Student: The target is a Syntaxin 6/10/61 N-terminal domain-containing protein from Malpighiales: MASSFHEWESDPLFSAAEVVQDSSDRMESLFRRVLHQQSLVQSEHPDPRFLSSIEYHKRDLATILGTAKWQLEDFERAANSSIIANKSQTREDVISRHRQFIMAIREHINEVEKGVKGPSMGDSMRNSE

The starting binder is a nanobody: EVQLVESGGGLVQAGGSLRLSCVASGIDLEKDDMAWYRQPPGNERDWVATIVDDFTYYADSVKGRFTVSRDNAKNTLYLQMNSLEPEDTATYYCWDVDNDIWGQGTLVTVSS

Predicted starting complex, target first:
Amino acid sequence: MASSFHEWESDPLFSAAEVVQDSSDRMESLFRRVLHQQSLVQSEHPDPRFLSSIEYHKRDLATILGTAKWQLEDFERAANSSIIANKSQTREDVISRHRQFIMAIREHINEVEKGVKGPSMGDSMRNSE
Amino acid sequence: EVQLVESGGGLVQAGGSLRLSCVASGIDLEKDDMAWYRQPPGNERDWVATIVDDFTYYADSVKGRFTVSRDNAKNTLYLQMNSLEPEDTATYYCWDVDNDIWGQGTLVTVSS
């Protein structure tokens, strides 16, 4: 998270932020794994079992990407509702913390989406939708 | 705390052999993709070998001479290096792909 852990511990949206962060971390890890495994296919004769494993991981990546997007949308709605419900009590540092978090996660999601829509992944992801 | 610690590097004559070890703590290596990279003096870090489950992959420059393996009971990744050449001189690093964690490296020097 961009803000210190202590600031988040007292934030009423901490639990929601943890859920989003966890999905984002899993998404990034799986994306890194898929990219590396794909690079290995170009350097070796592909084993059909290995190719099948890569396709399975691509489907998992599509799933976690969608999950991260939904969880971020839910977090954003909760943050907006919190501002409305606590007008004069919502501090600027809390609003800034939520905005920075949303932007950081959105950046990660966009990076994965760009990589997913590239030639190396696009066919598998389209077939899953 | 998660750590990868390489060992087994040293000075060896051309044609010789070395076995490198990468011991993990704080994580299990069993299900992770694991790789060896090397950085020759003054050069970029180059891919050497990768192990994915039971599949192994090697850079063309080391194929037939190097073998990557792991011992899940010891949570250790190995690189057996045979028929070493001066061009194999580098700092060797292990990489846990899933967790994006690198070891500190172990220096291998192959003299002609």

Where do they meet?

Tutor: On a mostly helical patch of the target: S29, R32, R33, H36, Q37, L40, R49 and F50, plus loop residues E44 and D47. The binder's CDR3 faces the end with target R32, and CDR2 covers target L40 and F50. Numbering runs sequentially along each chain, without an antibody scheme. The complexes are computed models, so every binding outcome is predicted rather than measured.

Student: Each round changes the running best, initially the starting design. What does F55->S do in CDR2?

Tutor: It is expected to hurt badly. Binder F55 rests against target D47, and with serine there is no reliable pose. The small polar side chain probably cannot replace the ring's surface.

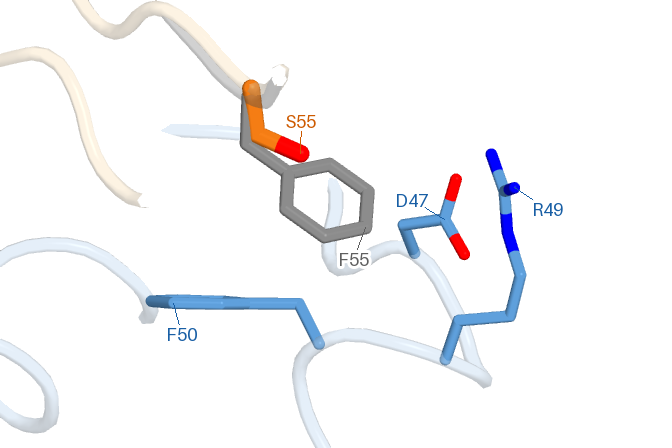
F55->S on the earlier pose, with the old side chain gray, the new one orange, and target D47, R49 and F50 blue. Each close-up shows one of several predicted models, with close polar atoms joined by dashes; the text follows the consensus of the predictions, so the two can differ.

Student: What about Y57->N, in the same loop?

Tutor: That is a large predicted loss. The tyrosine spans target L40, E44 and F50, while the variant cannot be placed with confidence. Asparagine is likely too short and polar for this largely hydrophobic surface.

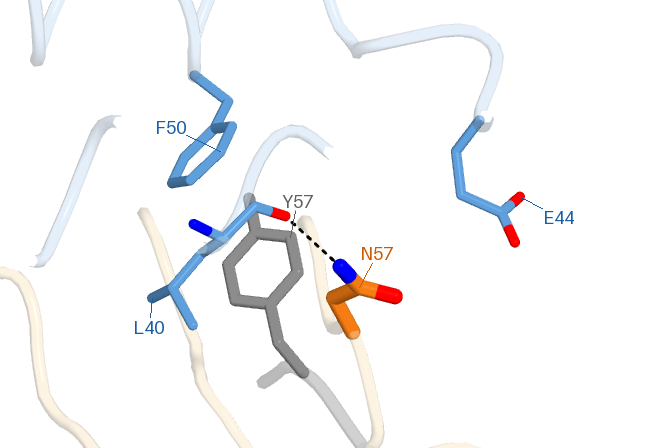
Y57->N beside target L40, E44 and F50.

Student: And F55->Y?

Tutor: It is predicted to bind far worse. The ring that meets target D47 gains only a hydroxyl, yet the pose becomes uncertain. The contacts do not explain why.

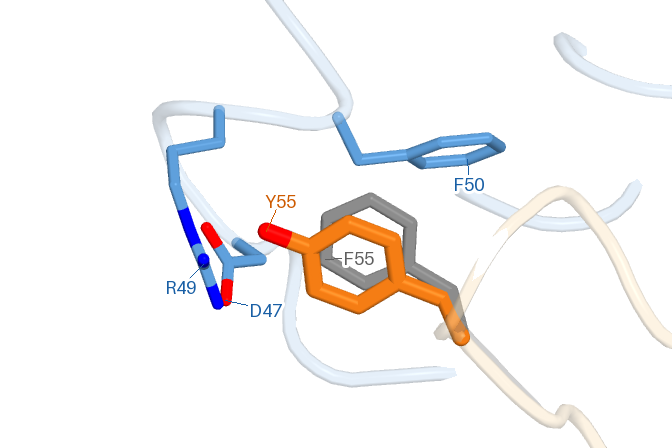
F55->Y on the earlier pose, with target D47, R49 and F50.

Student: How does D100->W fare in CDR3?

Tutor: It makes a much poorer predicted binder. The aspartate lies against target R32 and forms a salt bridge with it. Tryptophan gives no dependable pose, plausibly because it removes that charge pairing.

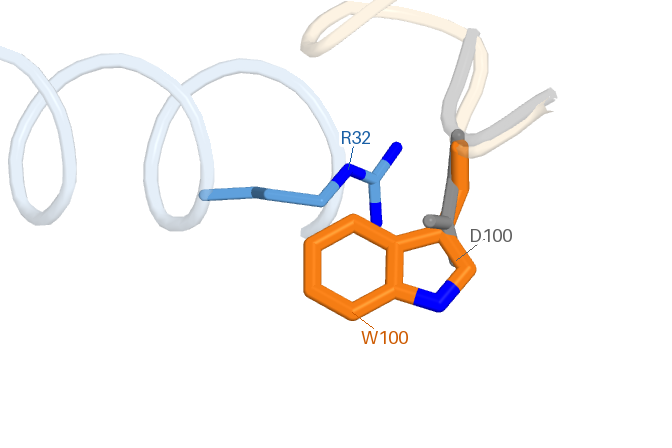
D100->W on the earlier pose, with target R32.

Student: Back in CDR2, what happens with T50->M?

Tutor: A large loss is predicted. Binder T50 hydrogen-bonds to target H36 and touches target L40. Methionine is longer and has no hydroxyl, either of which could explain why no convincing complex emerges.

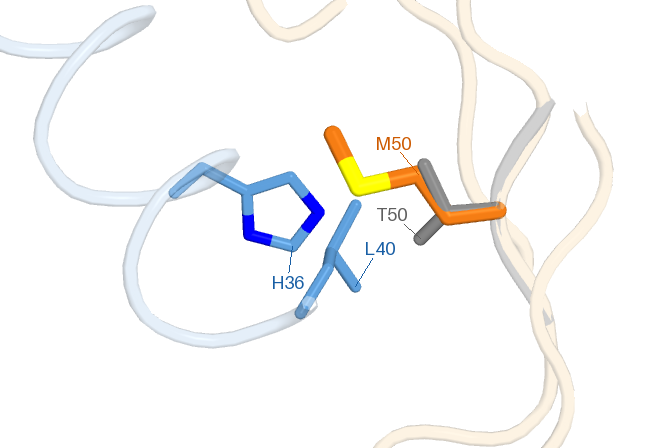
T50->M on the earlier pose, with target H36 and L40.

Student: And T50->W?

Tutor: This is also expected to hurt greatly. The hydroxyl that bonds to target H36 is gone, and the bulky ring may crowd target L40, though the model is too uncertain to show new contacts.

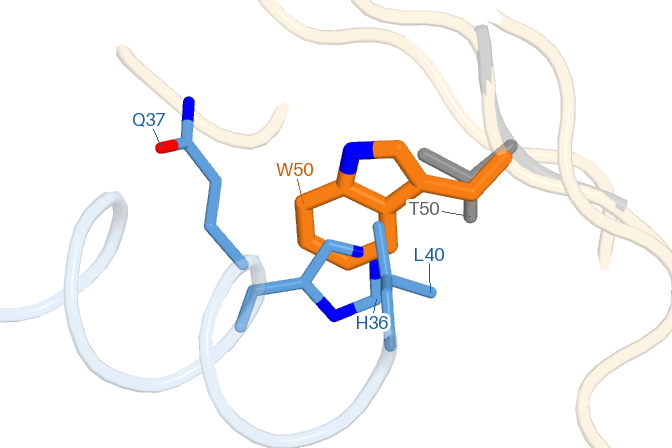
T50->W on the earlier pose, with target H36, Q37 and L40.

Student: What does V97->T do in CDR3?

Tutor: The variant is predicted to bind much worse. Valine sits against target R32 and H36, with a backbone hydrogen bond to R32. Threonine is similar in shape but yields no trustworthy pose, suggesting that a nonpolar surface matters here.

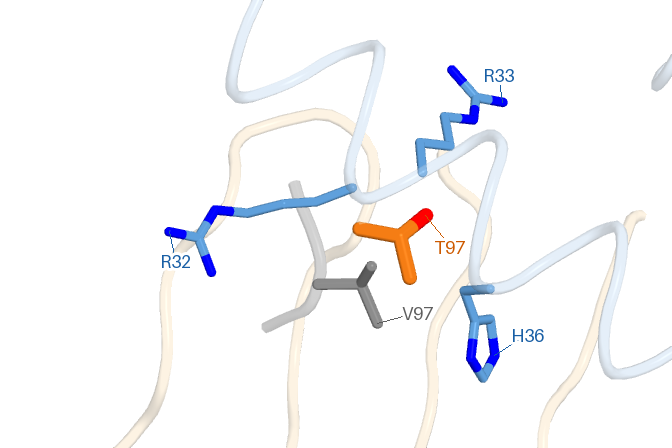
V97->T beside target R32, R33 and H36.

Student: How about Y57->T?

Tutor: It is another large predicted loss, so the starting design is still the running best. The pose is unresolved, but threonine probably cannot reach across target L40, E44 and F50 as the ring does.

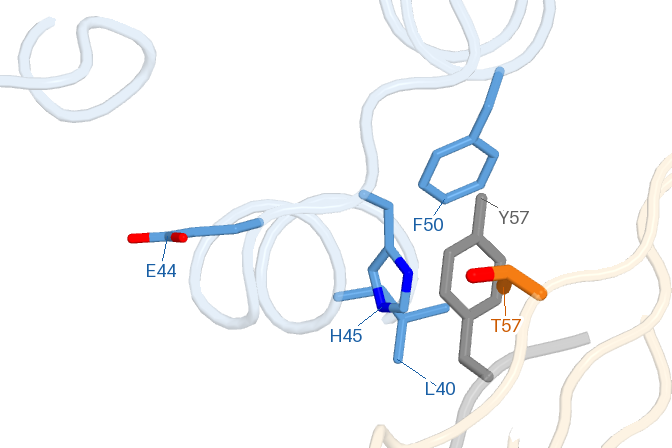
Y57->T beside target L40, E44, H45 and F50.

Student: What happens with D98->N in CDR3?

Tutor: This is a predicted gain and becomes the running best. The backbone hydrogen bonds to target S29 and R32 remain. The salt bridge to target R33 gives way to a hydrogen bond and packing, and binder V97 now touches that arginine too. Since binder D33 already pairs with target R33, closer packing may be worth more than a second negative charge.

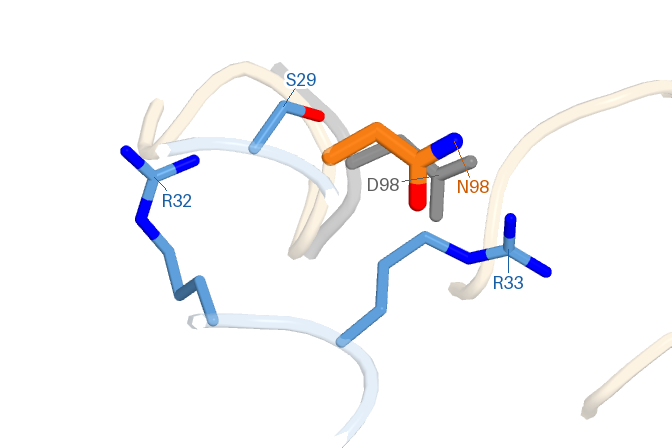
D98->N beside target S29, R32 and R33.

Student: With N98 carried forward, what does F55->L do?

Tutor: It is expected to hurt. In the running best, binder F55 touches target D47, R49 and F50, whereas leucine misses R49. Binder D54 gains a salt bridge to that arginine, but binder N98 loses its hydrogen bond to target R33. The new bridge apparently does not make up the difference.

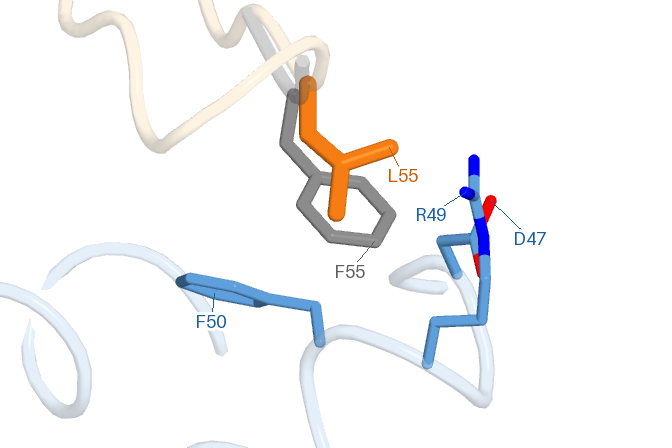
F55->L beside target D47, R49 and F50.

Student: And V52->N, in CDR2?

Tutor: That is a far poorer predicted binder. Valine nestles against target Q37 and F50, and asparagine leaves the placement in doubt. A polar amide probably suits the target's phenyl ring poorly.

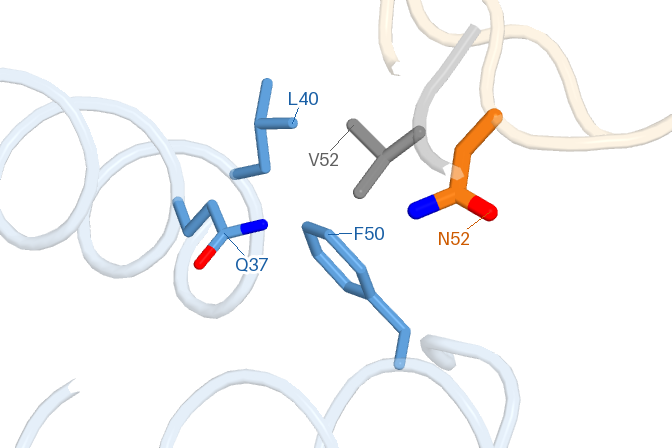
V52->N beside target Q37, L40 and F50.

Student: What about Y57->R?

Tutor: The predicted loss is large. The tyrosine at this stage contacts target L40 and F50, and arginine gives no credible pose. A flexible, charged chain seems a poor substitute for a ring against those hydrophobic residues.

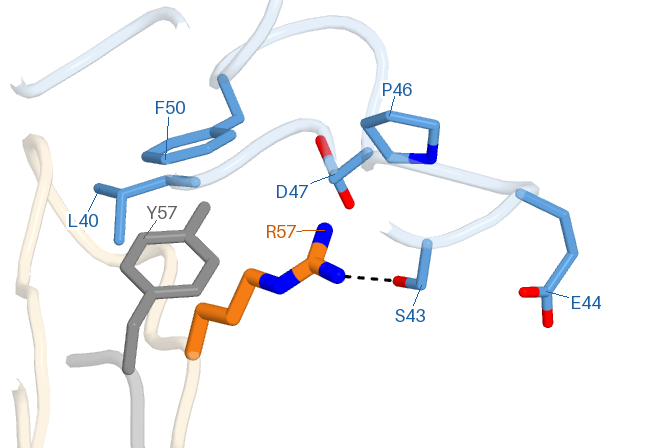
Y57->R beside target L40, S43, E44, P46, D47 and F50.

Student: How does V52->F fare?

Tutor: Predicted binding is about the same, so the running best keeps valine. Phenylalanine also meets target Q37 and F50. Binder Y37 gains contact with target H36, while binder F55 leaves target D47 and binder N98 loses its hydrogen bond to target R33. These shifts may cancel out.

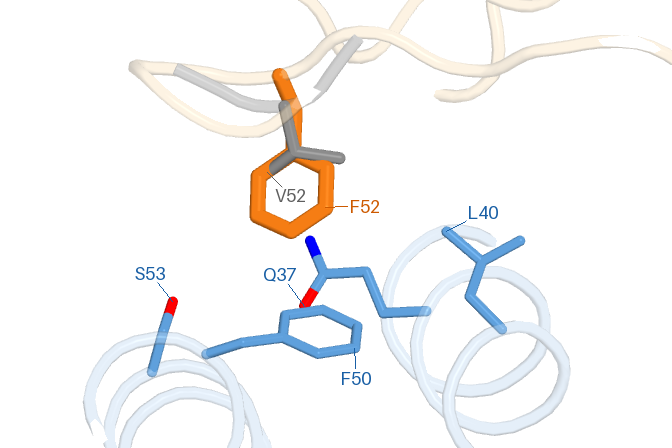
V52->F beside target Q37, L40, F50 and S53.

Student: And Y57->F?

Tutor: It is predicted to bind better and joins N98 in the running best. The ring keeps target L40 and F50 and regains the contact with target E44 that tyrosine makes in the starting design. Dropping the hydroxyl may let it settle more snugly.

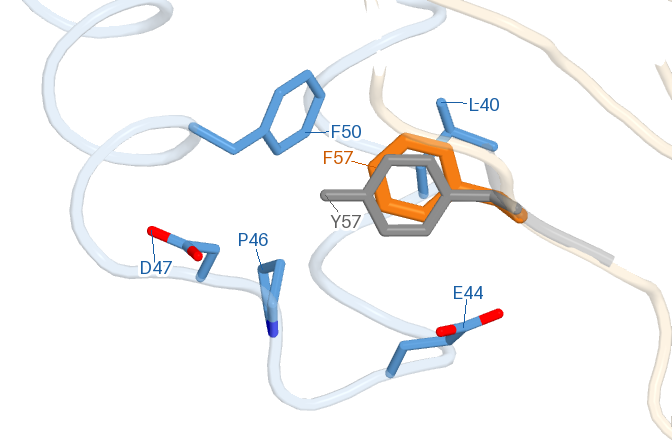
Y57->F beside target L40, E44, P46, D47 and F50.

Student: What does V52->P do to that design?

Tutor: It is expected to hurt severely. Valine's packing against target Q37 and F50 is gone, and proline only grazes target R33, Q37, S53 and H57. The binder shifts: its Y37 and D53 hydrogen-bond to target H36 and S53 respectively, and its F57 meets target D47. However, its T50 loses the bond to target H36, and its F55 leaves target D47 and F50. Proline's constrained backbone may distort CDR2.

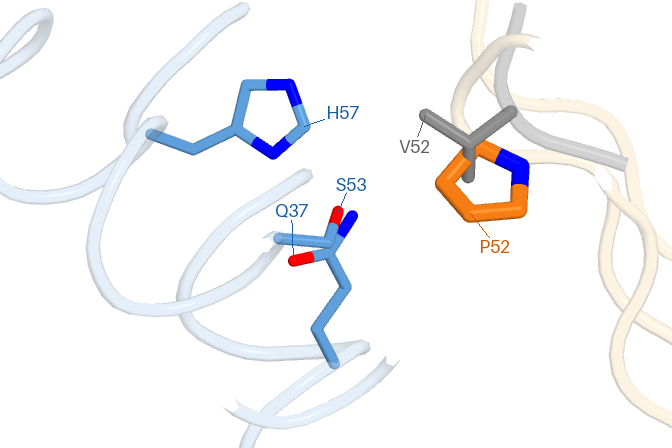
V52->P with the old binder laid onto the new pose, beside target Q37, S53 and H57.

Student: How about T50->F?

Tutor: It is predicted to bind far worse. Threonine touches target H36 and L40 and hydrogen-bonds to the histidine, while phenylalanine gives no reliable pose. As with methionine and tryptophan, either added bulk or the missing hydroxyl could be responsible.

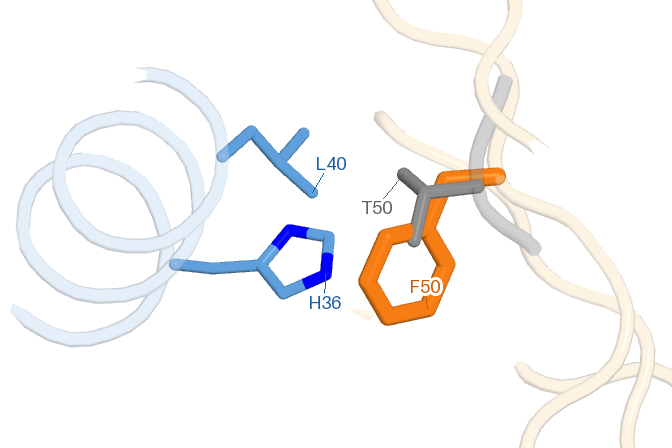
T50->F beside target H36 and L40.

Student: And D100->Q?

Tutor: That is a large predicted loss. Glutamine still touches target R32 but forms no salt bridge. Binder W95 and V97 also lose their packing against that arginine, and V97 its backbone hydrogen bond. The negative charge may hold the arginine in place for its neighbours, which would fit the tryptophan result too.

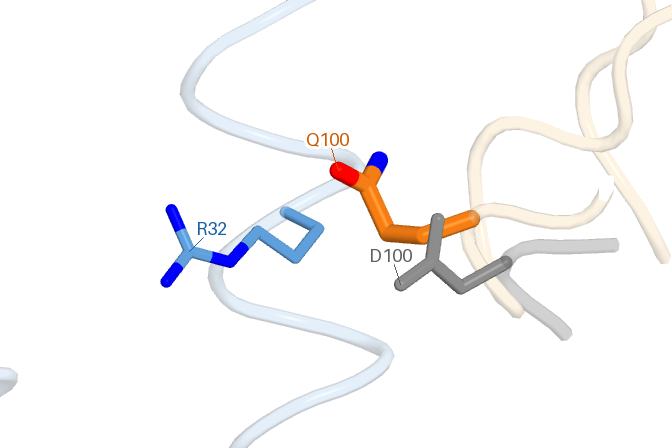
D100->Q beside target R32.

Student: Which design is best overall?

Tutor: The one carrying Y57->F/D98->N, a far better predicted binder than the start: EVQLVESGGGLVQAGGSLRLSCVASGIDLEKDDMAWYRQPPGNERDWVATIVDDFTFYADSVKGRFTVSRDNAKNTLYLQMNSLEPEDTATYYCWDVNNDIWGQGTLVTVSS

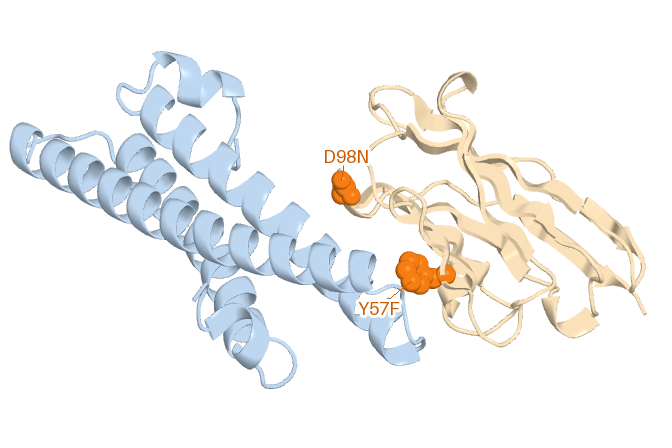
The whole final complex, with the target pale blue, the binder pale orange and the Y57->F/D98->N side chains as orange spheres.

Student: So what does this target want from a binder?

Tutor: Around target R32 and R33, the predictions favor a negative charge at binder position 100, nonpolar valine at 97 and neutral asparagine at 98. Salt bridges need judging individually, since replacing an acid with an amide is expected to help at 98 and hurt greatly at 100. The final model keeps N98's packing against target R33 without the hydrogen bond, so that bond may not be the source of the gain.

Around target L40 and F50, they favor phenylalanine at binder positions 55 and 57, a hydrophobic valine or phenylalanine at 52, and a small threonine at 50 that bonds to target H36. Binder D33, W47, K63 and W95 also contribute contacts, including target R33, L40, E44 and H36 respectively, but no round tests them.

The predictions argue against bulk at binder position 50, asparagine or proline at 52, smaller side chains or an added hydroxyl at 55, small polar or positively charged residues at 57, threonine at 97, and losing the charge at 100.